# Fitting a nanobody to a helix and strand of a BLUF domain

How does a binder grip a surface that mixes nonpolar side chains, exposed backbone and positive charge? It must cover the greasy parts while finding partners for the polar groups it takes away from water. That is the problem posed by this site on a BLUF domain-containing protein from *Comamonas odontotermitis*. All structures and outcomes here are computed, and none has been measured.

Target: MLPPLHCLLYTSQIAPDLDIHQVGQIVKQARELNAIQGITGMLVFDGERFAQYVEGPAEAISPLATKLAVDARHRHFNPLLKQQLAGERRFASWAMGYSDSDMDALDIEALSSMESGRALEYFCTATTAIDSL

Starting nanobody: QVQLQESGGGLVQPGGSLRLSCAASGRISSNYFMSWFRQAPGKEREFVAVAKKLNDIEFYADSVQGRFTVSRDDAKNTVYLQMNSLKPEDTAVYYCAIGRTVGRVEDYEYWGQGTQVTVSS

Co-folded model of the target and the binder:
Amino acid sequence: MLPPLHCLLYTSQIAPDLDIHQVGQIVKQARELNAIQGITGMLVFDGERFAQYVEGPAEAISPLATKLAVDARHRHFNPLLKQQLAGERRFASWAMGYSDSDMDALDIEALSSMESGRALEYFCTATTAIDSL
Amino acid sequence: QVQLQESGGGLVQPGGSLRLSCAASGRISSNYFMSWFRQAPGKEREFVAVAKKLNDIEFYADSVQGRFTVSRDDAKNTVYLQMNSLKPEDTAVYYCAIGRTVGRVEDYEYWGQGTQVTVSS
């Protein structure tokens, strides 16, 4: 039996002085590191806000939550869910997506005010329509 | 309006333990985070630990992980910080804070006055 997985869902706001090229660099570094650590999930950026779901071993997920809370590249860190994963992974790899304001987009502001169970279901459903980068 | 009062600080030898309390007056929404910060002389105030009532969310700064434990007593409107295996570098004024988001000083709307913890070799 493999050890149980953990997951984290959060929203945040991009730091005022961080530009789009720096976001691209963050994504490149995160993709490689997450693959090494066995972290899968999706980071969504809408031009102002981030929403991210990650899943993986507890020893990878727990330190990540702490690092995100104090990371200067974003503000208003709002963890919505942090728990043992019930069942199998929801994502095959870690990827980034961009959300615009059309009807099929992930609404990060709405997500940030949802209760944990609804937030997770909404995130997972909404991201099926988002092209990964 | 919420007022916060920390207590339980003091002088302790390395390896010792202390339990800090933060009593809140007034009603606190279950969506708010209750956090501990600390400030050592000549340093900036830094995040230590956080708890959220609604979702049992808690996590800790790397420097205290495994040594400190946060807990809550909702009936008393109080949050605790149990500090074990204390080290001289844990010497600081410890602050309780409440905010809607987590991590940075500006995320927090209400602050206590602080309680001094001194770990002396």
């Amino acid at each position: 039996m493999l050890p149980p997985l953990h997951c984290l869902l959060y929203t945040s706001q991009i730091a005022p002085d961080l530009d789009i090229h720096q976001v691209g660099q963050i994504v490149k570094q995160a993709r490689e590191l997450n693959a090494i650590q066995g972290i899968t999930g999706m980071l969504v950026f809408d031009g102002e806000r981030f929403a991210q779901y990650v899943e993986g071993p507890a020893e990878a997920i727990s330190p990540l939550a702490t690092k995100l809370a104090v990371d200067a590249r974003h503000r208003h860190f709002n963890p919505l869910l942090k728990q043992q994963l019930a069942g199998e992974r929801r994502f095959a790899s870690w990827a980034m997506g961009y959300s615009d304001s059309d009807m099929d987009a992930l609404d990060i502001e709405a997500l940030s005010s949802m209760e944990s169970g609804r937030a997770l279901e909404y995130f997972c459903t909404a991201t099926t329509a988002i092209d990964s980068l | 309006q919420v007022q916060l009062q920390e207590s339980g600080g003091g002088l302790v030898q390395p390896g010792g333990s202390l339990r800090l309390s933060c009593a809140a007056s007034g009603r606190i929404s279950s969506n708010y985070f209750m956090s501990w910060f600390r400030q050592a002389p000549g340093k900036e105030r830094e995040f230590v630990a956080v708890a959220k009532k609604l979702n049992d969310i808690e996590f800790y700064a790397d420097s205290v992980q495994g040594r400190f434990t946060v807990s809550r007593d909702d009936a008393k409107n109080t949050v605790y910080l149990q500090m074990n295996s204390l080290k001289p570098e844990d010497t600081a004024v410890y602050y309780c804070a409440i905010g809607r988001t987590v991590g940075r000083v500006e995320d927090y709307e209400y602050w206590g006055q602080g309680t001094q913890v001194t770990v002396s070799s």

Numbering is sequential along each chain, with no antibody scheme, and residues are the nanobody's unless marked as the target's. Initially, F33 in CDR1, I57 and F59 in CDR2, and V102 in CDR3 surround target P79, and V102 pairs its backbone with that of target F77.

## Design 1: E58T/F59V/E106K/D107N

What happens if CDR2 and CDR3 give up three acids and an aromatic ring?

Result: Predicted binding is greatly reduced, and no reliable pose emerges. F59 had covered target T66, A69, F77 and P79, while the acids made little or no contact. Valine probably cannot span that patch, though any of the changes could contribute.

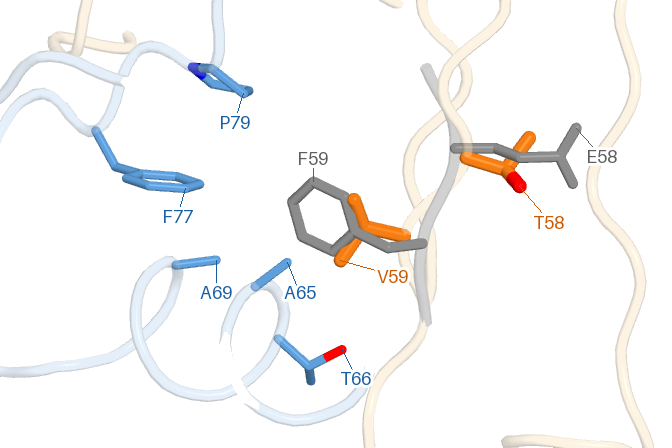
F59V and E58T overlaid on the earlier pose near target T66, F77 and P79, with old side chains gray, new ones orange and target residues blue. Each close-up shows one of several predicted models, with close polar atoms joined by dashes; the text goes by what most predictions agree on, which may be fewer bonds.

## Design 2: I57T/V102A

Can two nonpolar side chains be made smaller?

Result: Predicted binding is sharply reduced, with no dependable pose. Both originals rested on target P79, and I57 also on target L80. Polar threonine and short alanine presumably cover these greasy residues poorly.

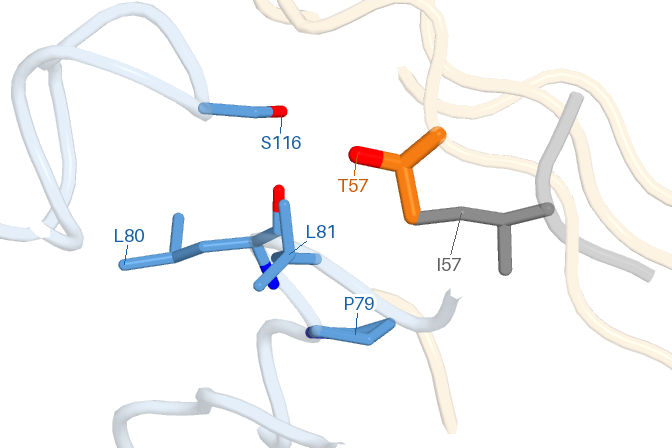
I57T beside target P79, L80 and L81.

## Design 3: D107L

What if one CDR3 acid becomes leucine?

Result: This change alone greatly reduces predicted binding and leaves the pose uncertain. D107 only grazed target H76, so its contacts do not explain the loss. Its charge may matter near target R75.

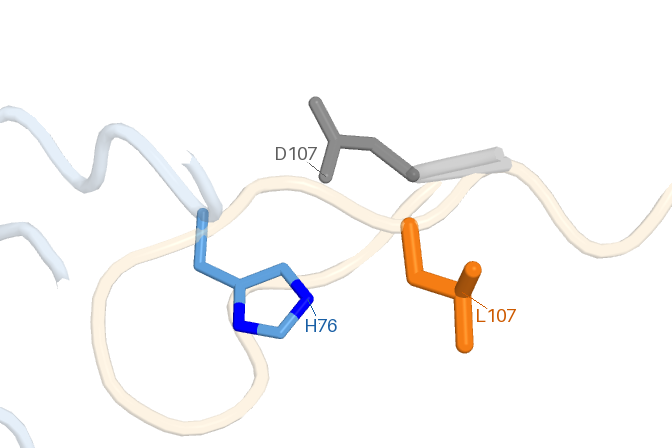
D107L overlaid on the earlier pose beside target H76.

## Design 4: D107Y

How does tyrosine fare at the same position?

Result: Again predicted binding is much reduced, without a reliable pose. Tyrosine can form hydrogen bonds but, like leucine, is neutral and bulkier than aspartate, suggesting that an acid better suits the surroundings of target H76.

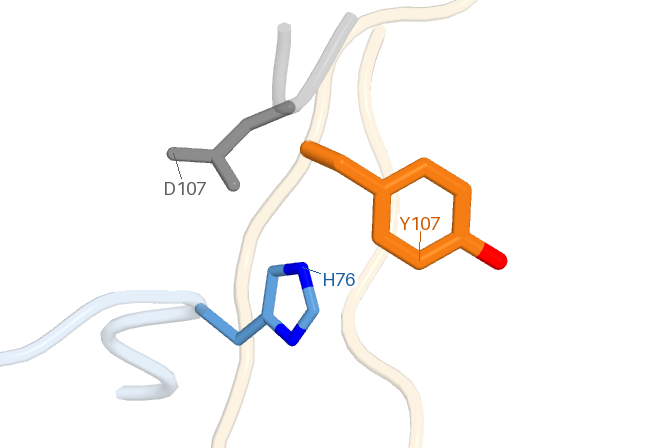
D107Y placed on the earlier pose next to target H76.

## Design 5: R100P/V105T

What do proline and threonine bring to CDR3?

Result: Predicted binding is improved, and both changes are carried forward. R100 had brushed target N78, while V105 and both new residues lack steady contacts. Proline might restrain the loop, but the contacts offer no explanation.

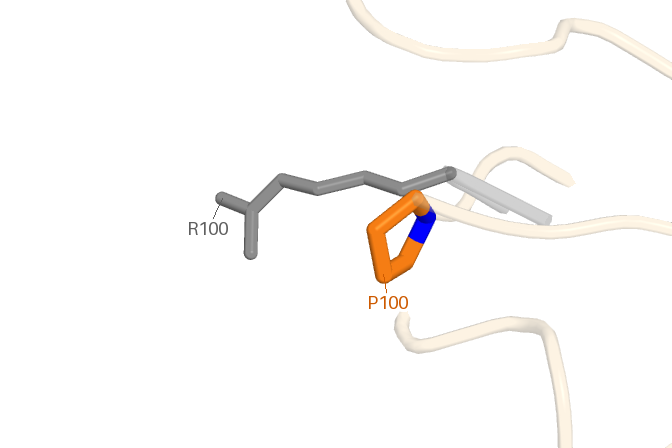
R100P, with no target residue close enough to draw.

## Design 6: N31I/R104E

What follows from a nonpolar residue in CDR1 and a charge reversal in CDR3?

Result: Against the best design so far, predicted binding is greatly reduced, and the pose becomes uncertain. N31 only skimmed target S113, but R104 hydrogen-bonded to the backbone of target V70 and D71. Glutamate might attract nearby target R75, yet cannot donate those bonds, a plausible cost.

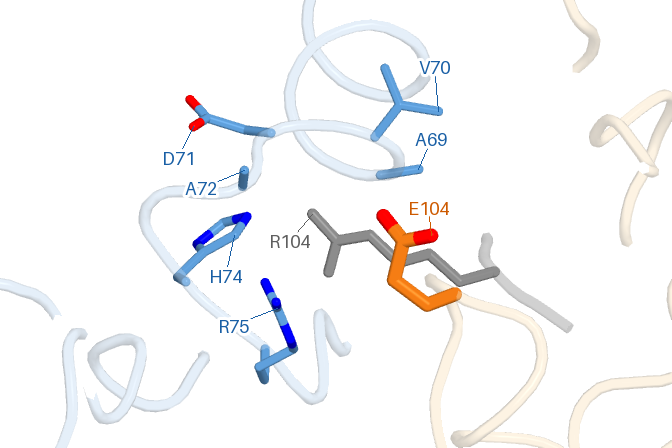
R104E near target V70, D71 and R75.

## Design 7: S29F/F33Y/L54A/T101G

What if CDR1 gains bulk while the other loops lose some?

Result: Predicted binding is heavily reduced. Y33 trades packing on target P79 for packing and a hydrogen bond with target N78. A54 loses target E115, G101 barely reaches target H76 and F77, and position 29 stays uninvolved. Lost packing may outweigh the new contacts, including those gained by R104 and D107.

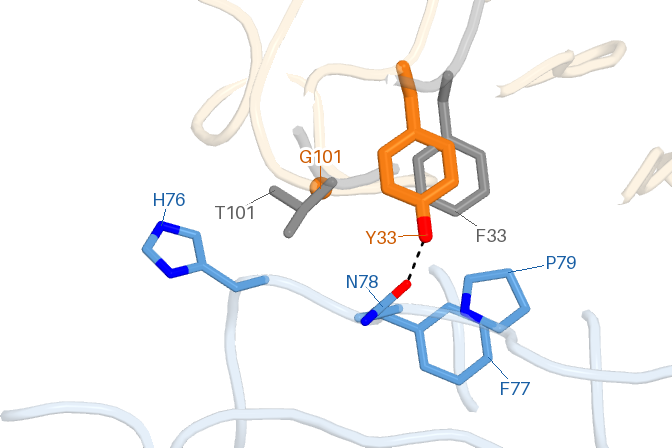
F33Y and T101G beside target H76, F77, N78 and P79.

## Design 8: M34I/D107E

How does a longer CDR3 acid fare alongside isoleucine in CDR1?

Result: Predicted binding is essentially unchanged, so neither change is kept. E107 lies against target R75 and hydrogen-bonds to the backbone of target H76, while position 34 makes no steady contact. Packing shifts elsewhere too, but new contacts need not mean a net gain.

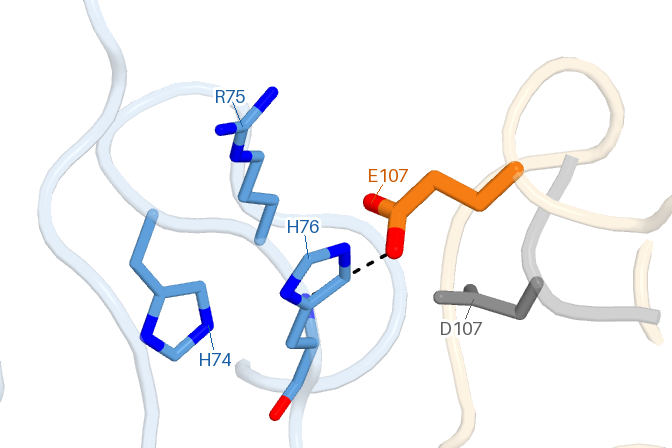
D107E near target H74, R75 and H76.

## Design 9: L54V/N55G/E106D/D107E

What if CDR2 is trimmed while two CDR3 acids swap lengths?

Result: Predicted binding is improved, making this the best design so far. D106 forms a salt bridge with target R75 that E106 lacked, and E107 bonds to the backbone of target H76. Positions 54 and 55 release target E115 and L80. Better-placed acids may explain the gain, although no change is isolated.

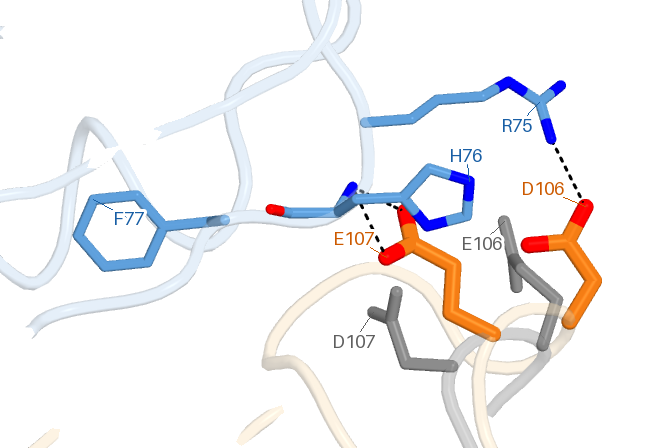
D107E and E106D beside target R75, H76 and F77.

## Design 10: F59A

What happens when a CDR2 phenylalanine loses its ring?

Result: Predicted binding is greatly reduced. F59 lay across target A65, T66, A69, F77 and K82, whereas alanine just grazes target T66. The ring appears to supply a broad nonpolar bridge between helix and strand.

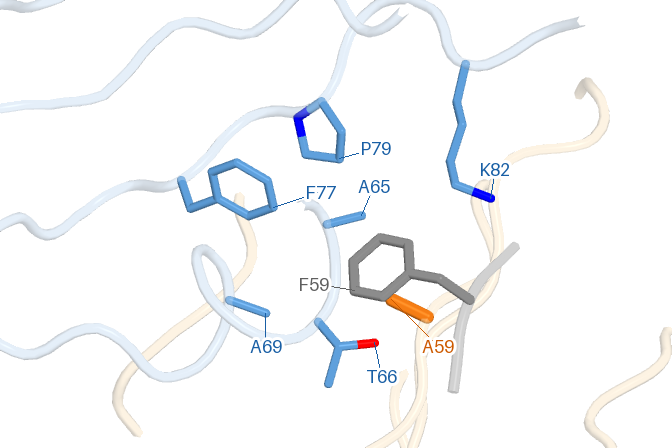
F59A among target A65, T66, A69, F77 and K82.

## Design 11: K52V/V102H

Can CDR2 take a valine while CDR3 takes a histidine?

Result: The pair leaves predicted binding much reduced and the pose unresolved. K52 scarcely touched target P79, while V102 packed against target F77 and P79 beside its backbone bond. A larger, polar ring may disturb that close fit.

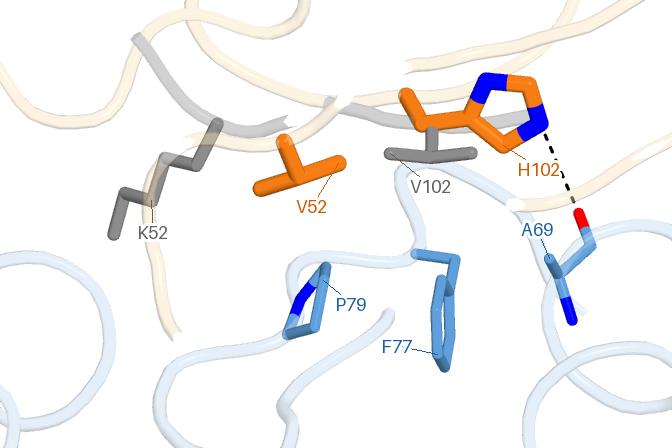
V102H and K52V near target A69, F77 and P79.

## Design 12: K52L/T101N/V102I/E107D

What about three fairly conservative CDR3 changes, plus leucine in CDR2?

Result: Predicted binding is sharply reduced, with no trustworthy pose. T101, V102 and E107 had together held target H76, F77 and P79, while K52 was marginal. That stretch may demand precise shapes, but the effects cannot be separated.

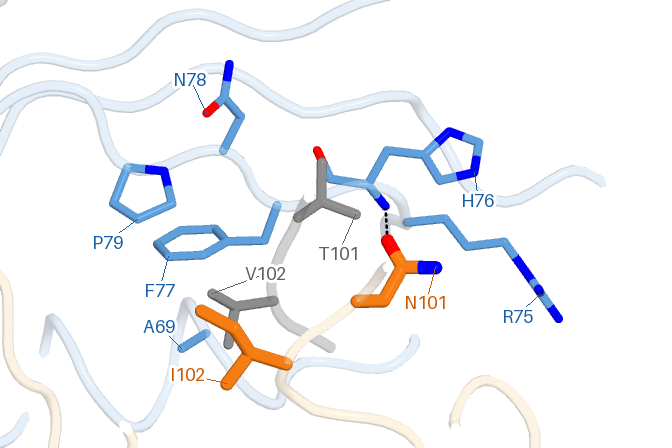
V102I and T101N beside target H76, F77 and P79.

## Design 13: K53L

What does replacing a CDR2 lysine with leucine do?

Result: Predicted binding is improved, and L53 is kept. Neither residue steadily touches the target, although R104 gains packing against target V70. The benefit is presumably indirect, through loop shape or lower positive charge.

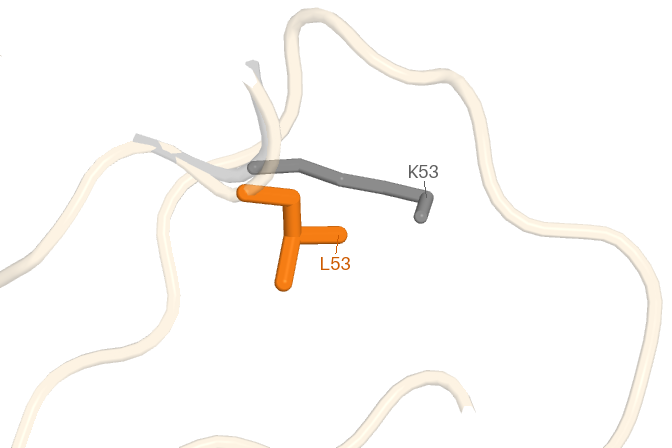
K53L, with no target residue within drawing range.

## Design 14: F33Y/T101G/R104Y/T105A

How do two added tyrosines and two trimmed threonines fare?

Result: Predicted binding is greatly reduced. Y33 hydrogen-bonds to target N78 and P79, and Y104 to target V70 and A72, both retaining their packing. However, G101 gives up packing on target H76 and F77, and framework F47 loses target V70. F33Y/T101G also appears in design 7, making that pair suspect without isolating either change.

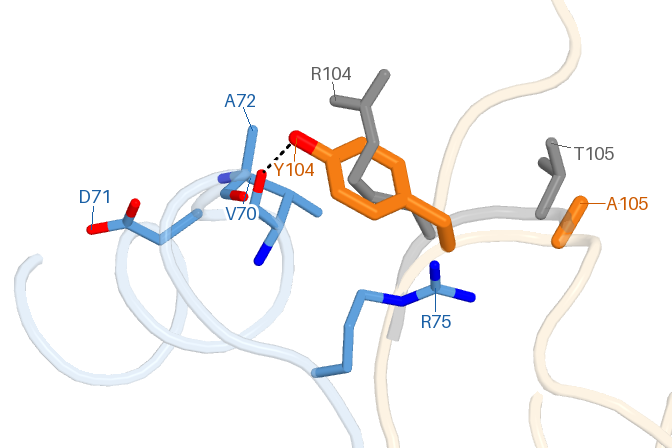
R104Y and T105A near target V70, A72 and R75.

## Design 15: F59Y/R104I

What if a CDR2 ring gains a hydroxyl and a CDR3 arginine becomes isoleucine?

Result: Here predicted binding is heavily reduced. Y59 exchanges target T66, A69 and F77 for target L8 and P79. Where R104 packed against target V70 and A72, I104 only brushes target V70 and R75. The shifted ring, the shorter reach or both could be responsible.

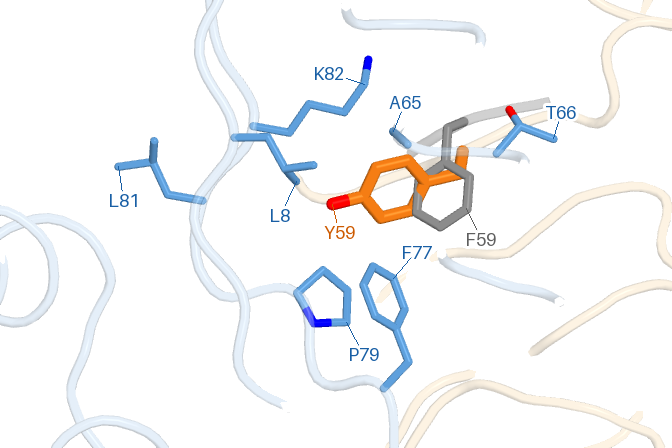
F59Y among target L8, A65, P79 and K82.

## Design 16: E58D

Does shortening a CDR2 acid matter?

Result: Predicted binding is about the same, and the change is not kept. Either acid barely reaches target K82, consistent with a peripheral position.

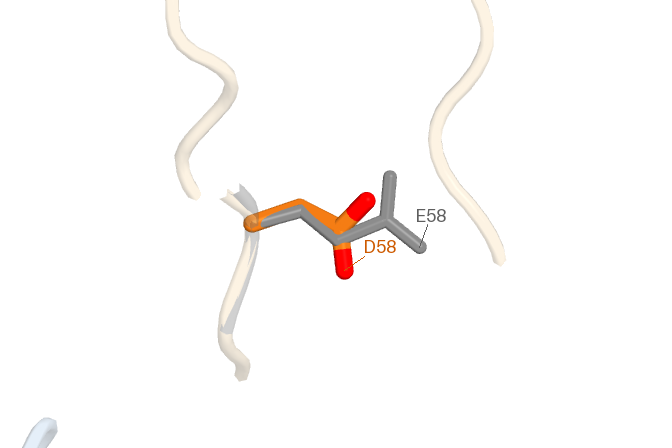
E58D, with no target residue near enough to show.

## What this target wants from a binder

Design 13 is the best overall, carrying K53L/L54V/N55G/R100P/V105T/E106D/D107E. Its predicted binding is greatly improved over the start, and its interface is modelled with confidence.

Final nanobody: QVQLQESGGGLVQPGGSLRLSCAASGRISSNYFMSWFRQAPGKEREFVAVAKLVGDIEFYADSVQGRFTVSRDDAKNTVYLQMNSLKPEDTAVYYCAIGPTVGRTDEYEYWGQGTQVTVSS

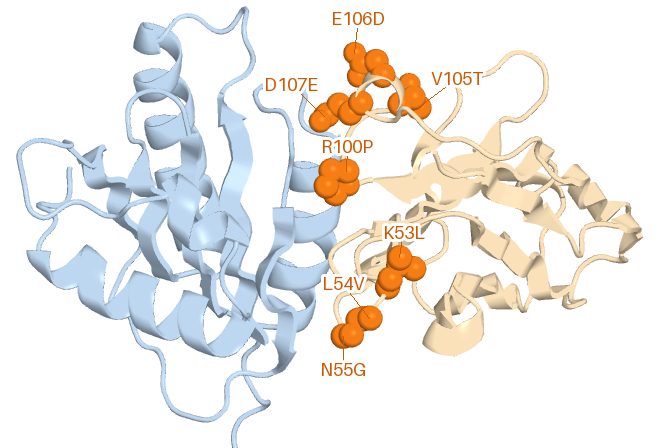
The final complex, with the target pale blue, the nanobody pale orange and side chains that differ from the start as orange spheres.

The predictions favor a nonpolar core, with F33, I57 and V102 around target P79 and the ring of F59 spanning helix and strand. Framework F47 adds packing on the helix, while the backbones of Y60 and V102 bond to target T66 and F77, respectively.

Around that core, they favor threonine at 101 against target H76 and F77, a long arginine at 104 over target V70 and A72, and acids at 106 and 107 near target R75. Residues without steady contacts count too, as L53 and the P100/T105 pair show.

The clearest things to avoid are removing the ring at 59 and placing bulky neutral residues at 107. Replacing F33, I57, T101, V102 or R104 also looks risky, though that evidence comes only from combined changes. Extra hydrogen bonds do not reliably improve predicted binding when packing is lost along the way.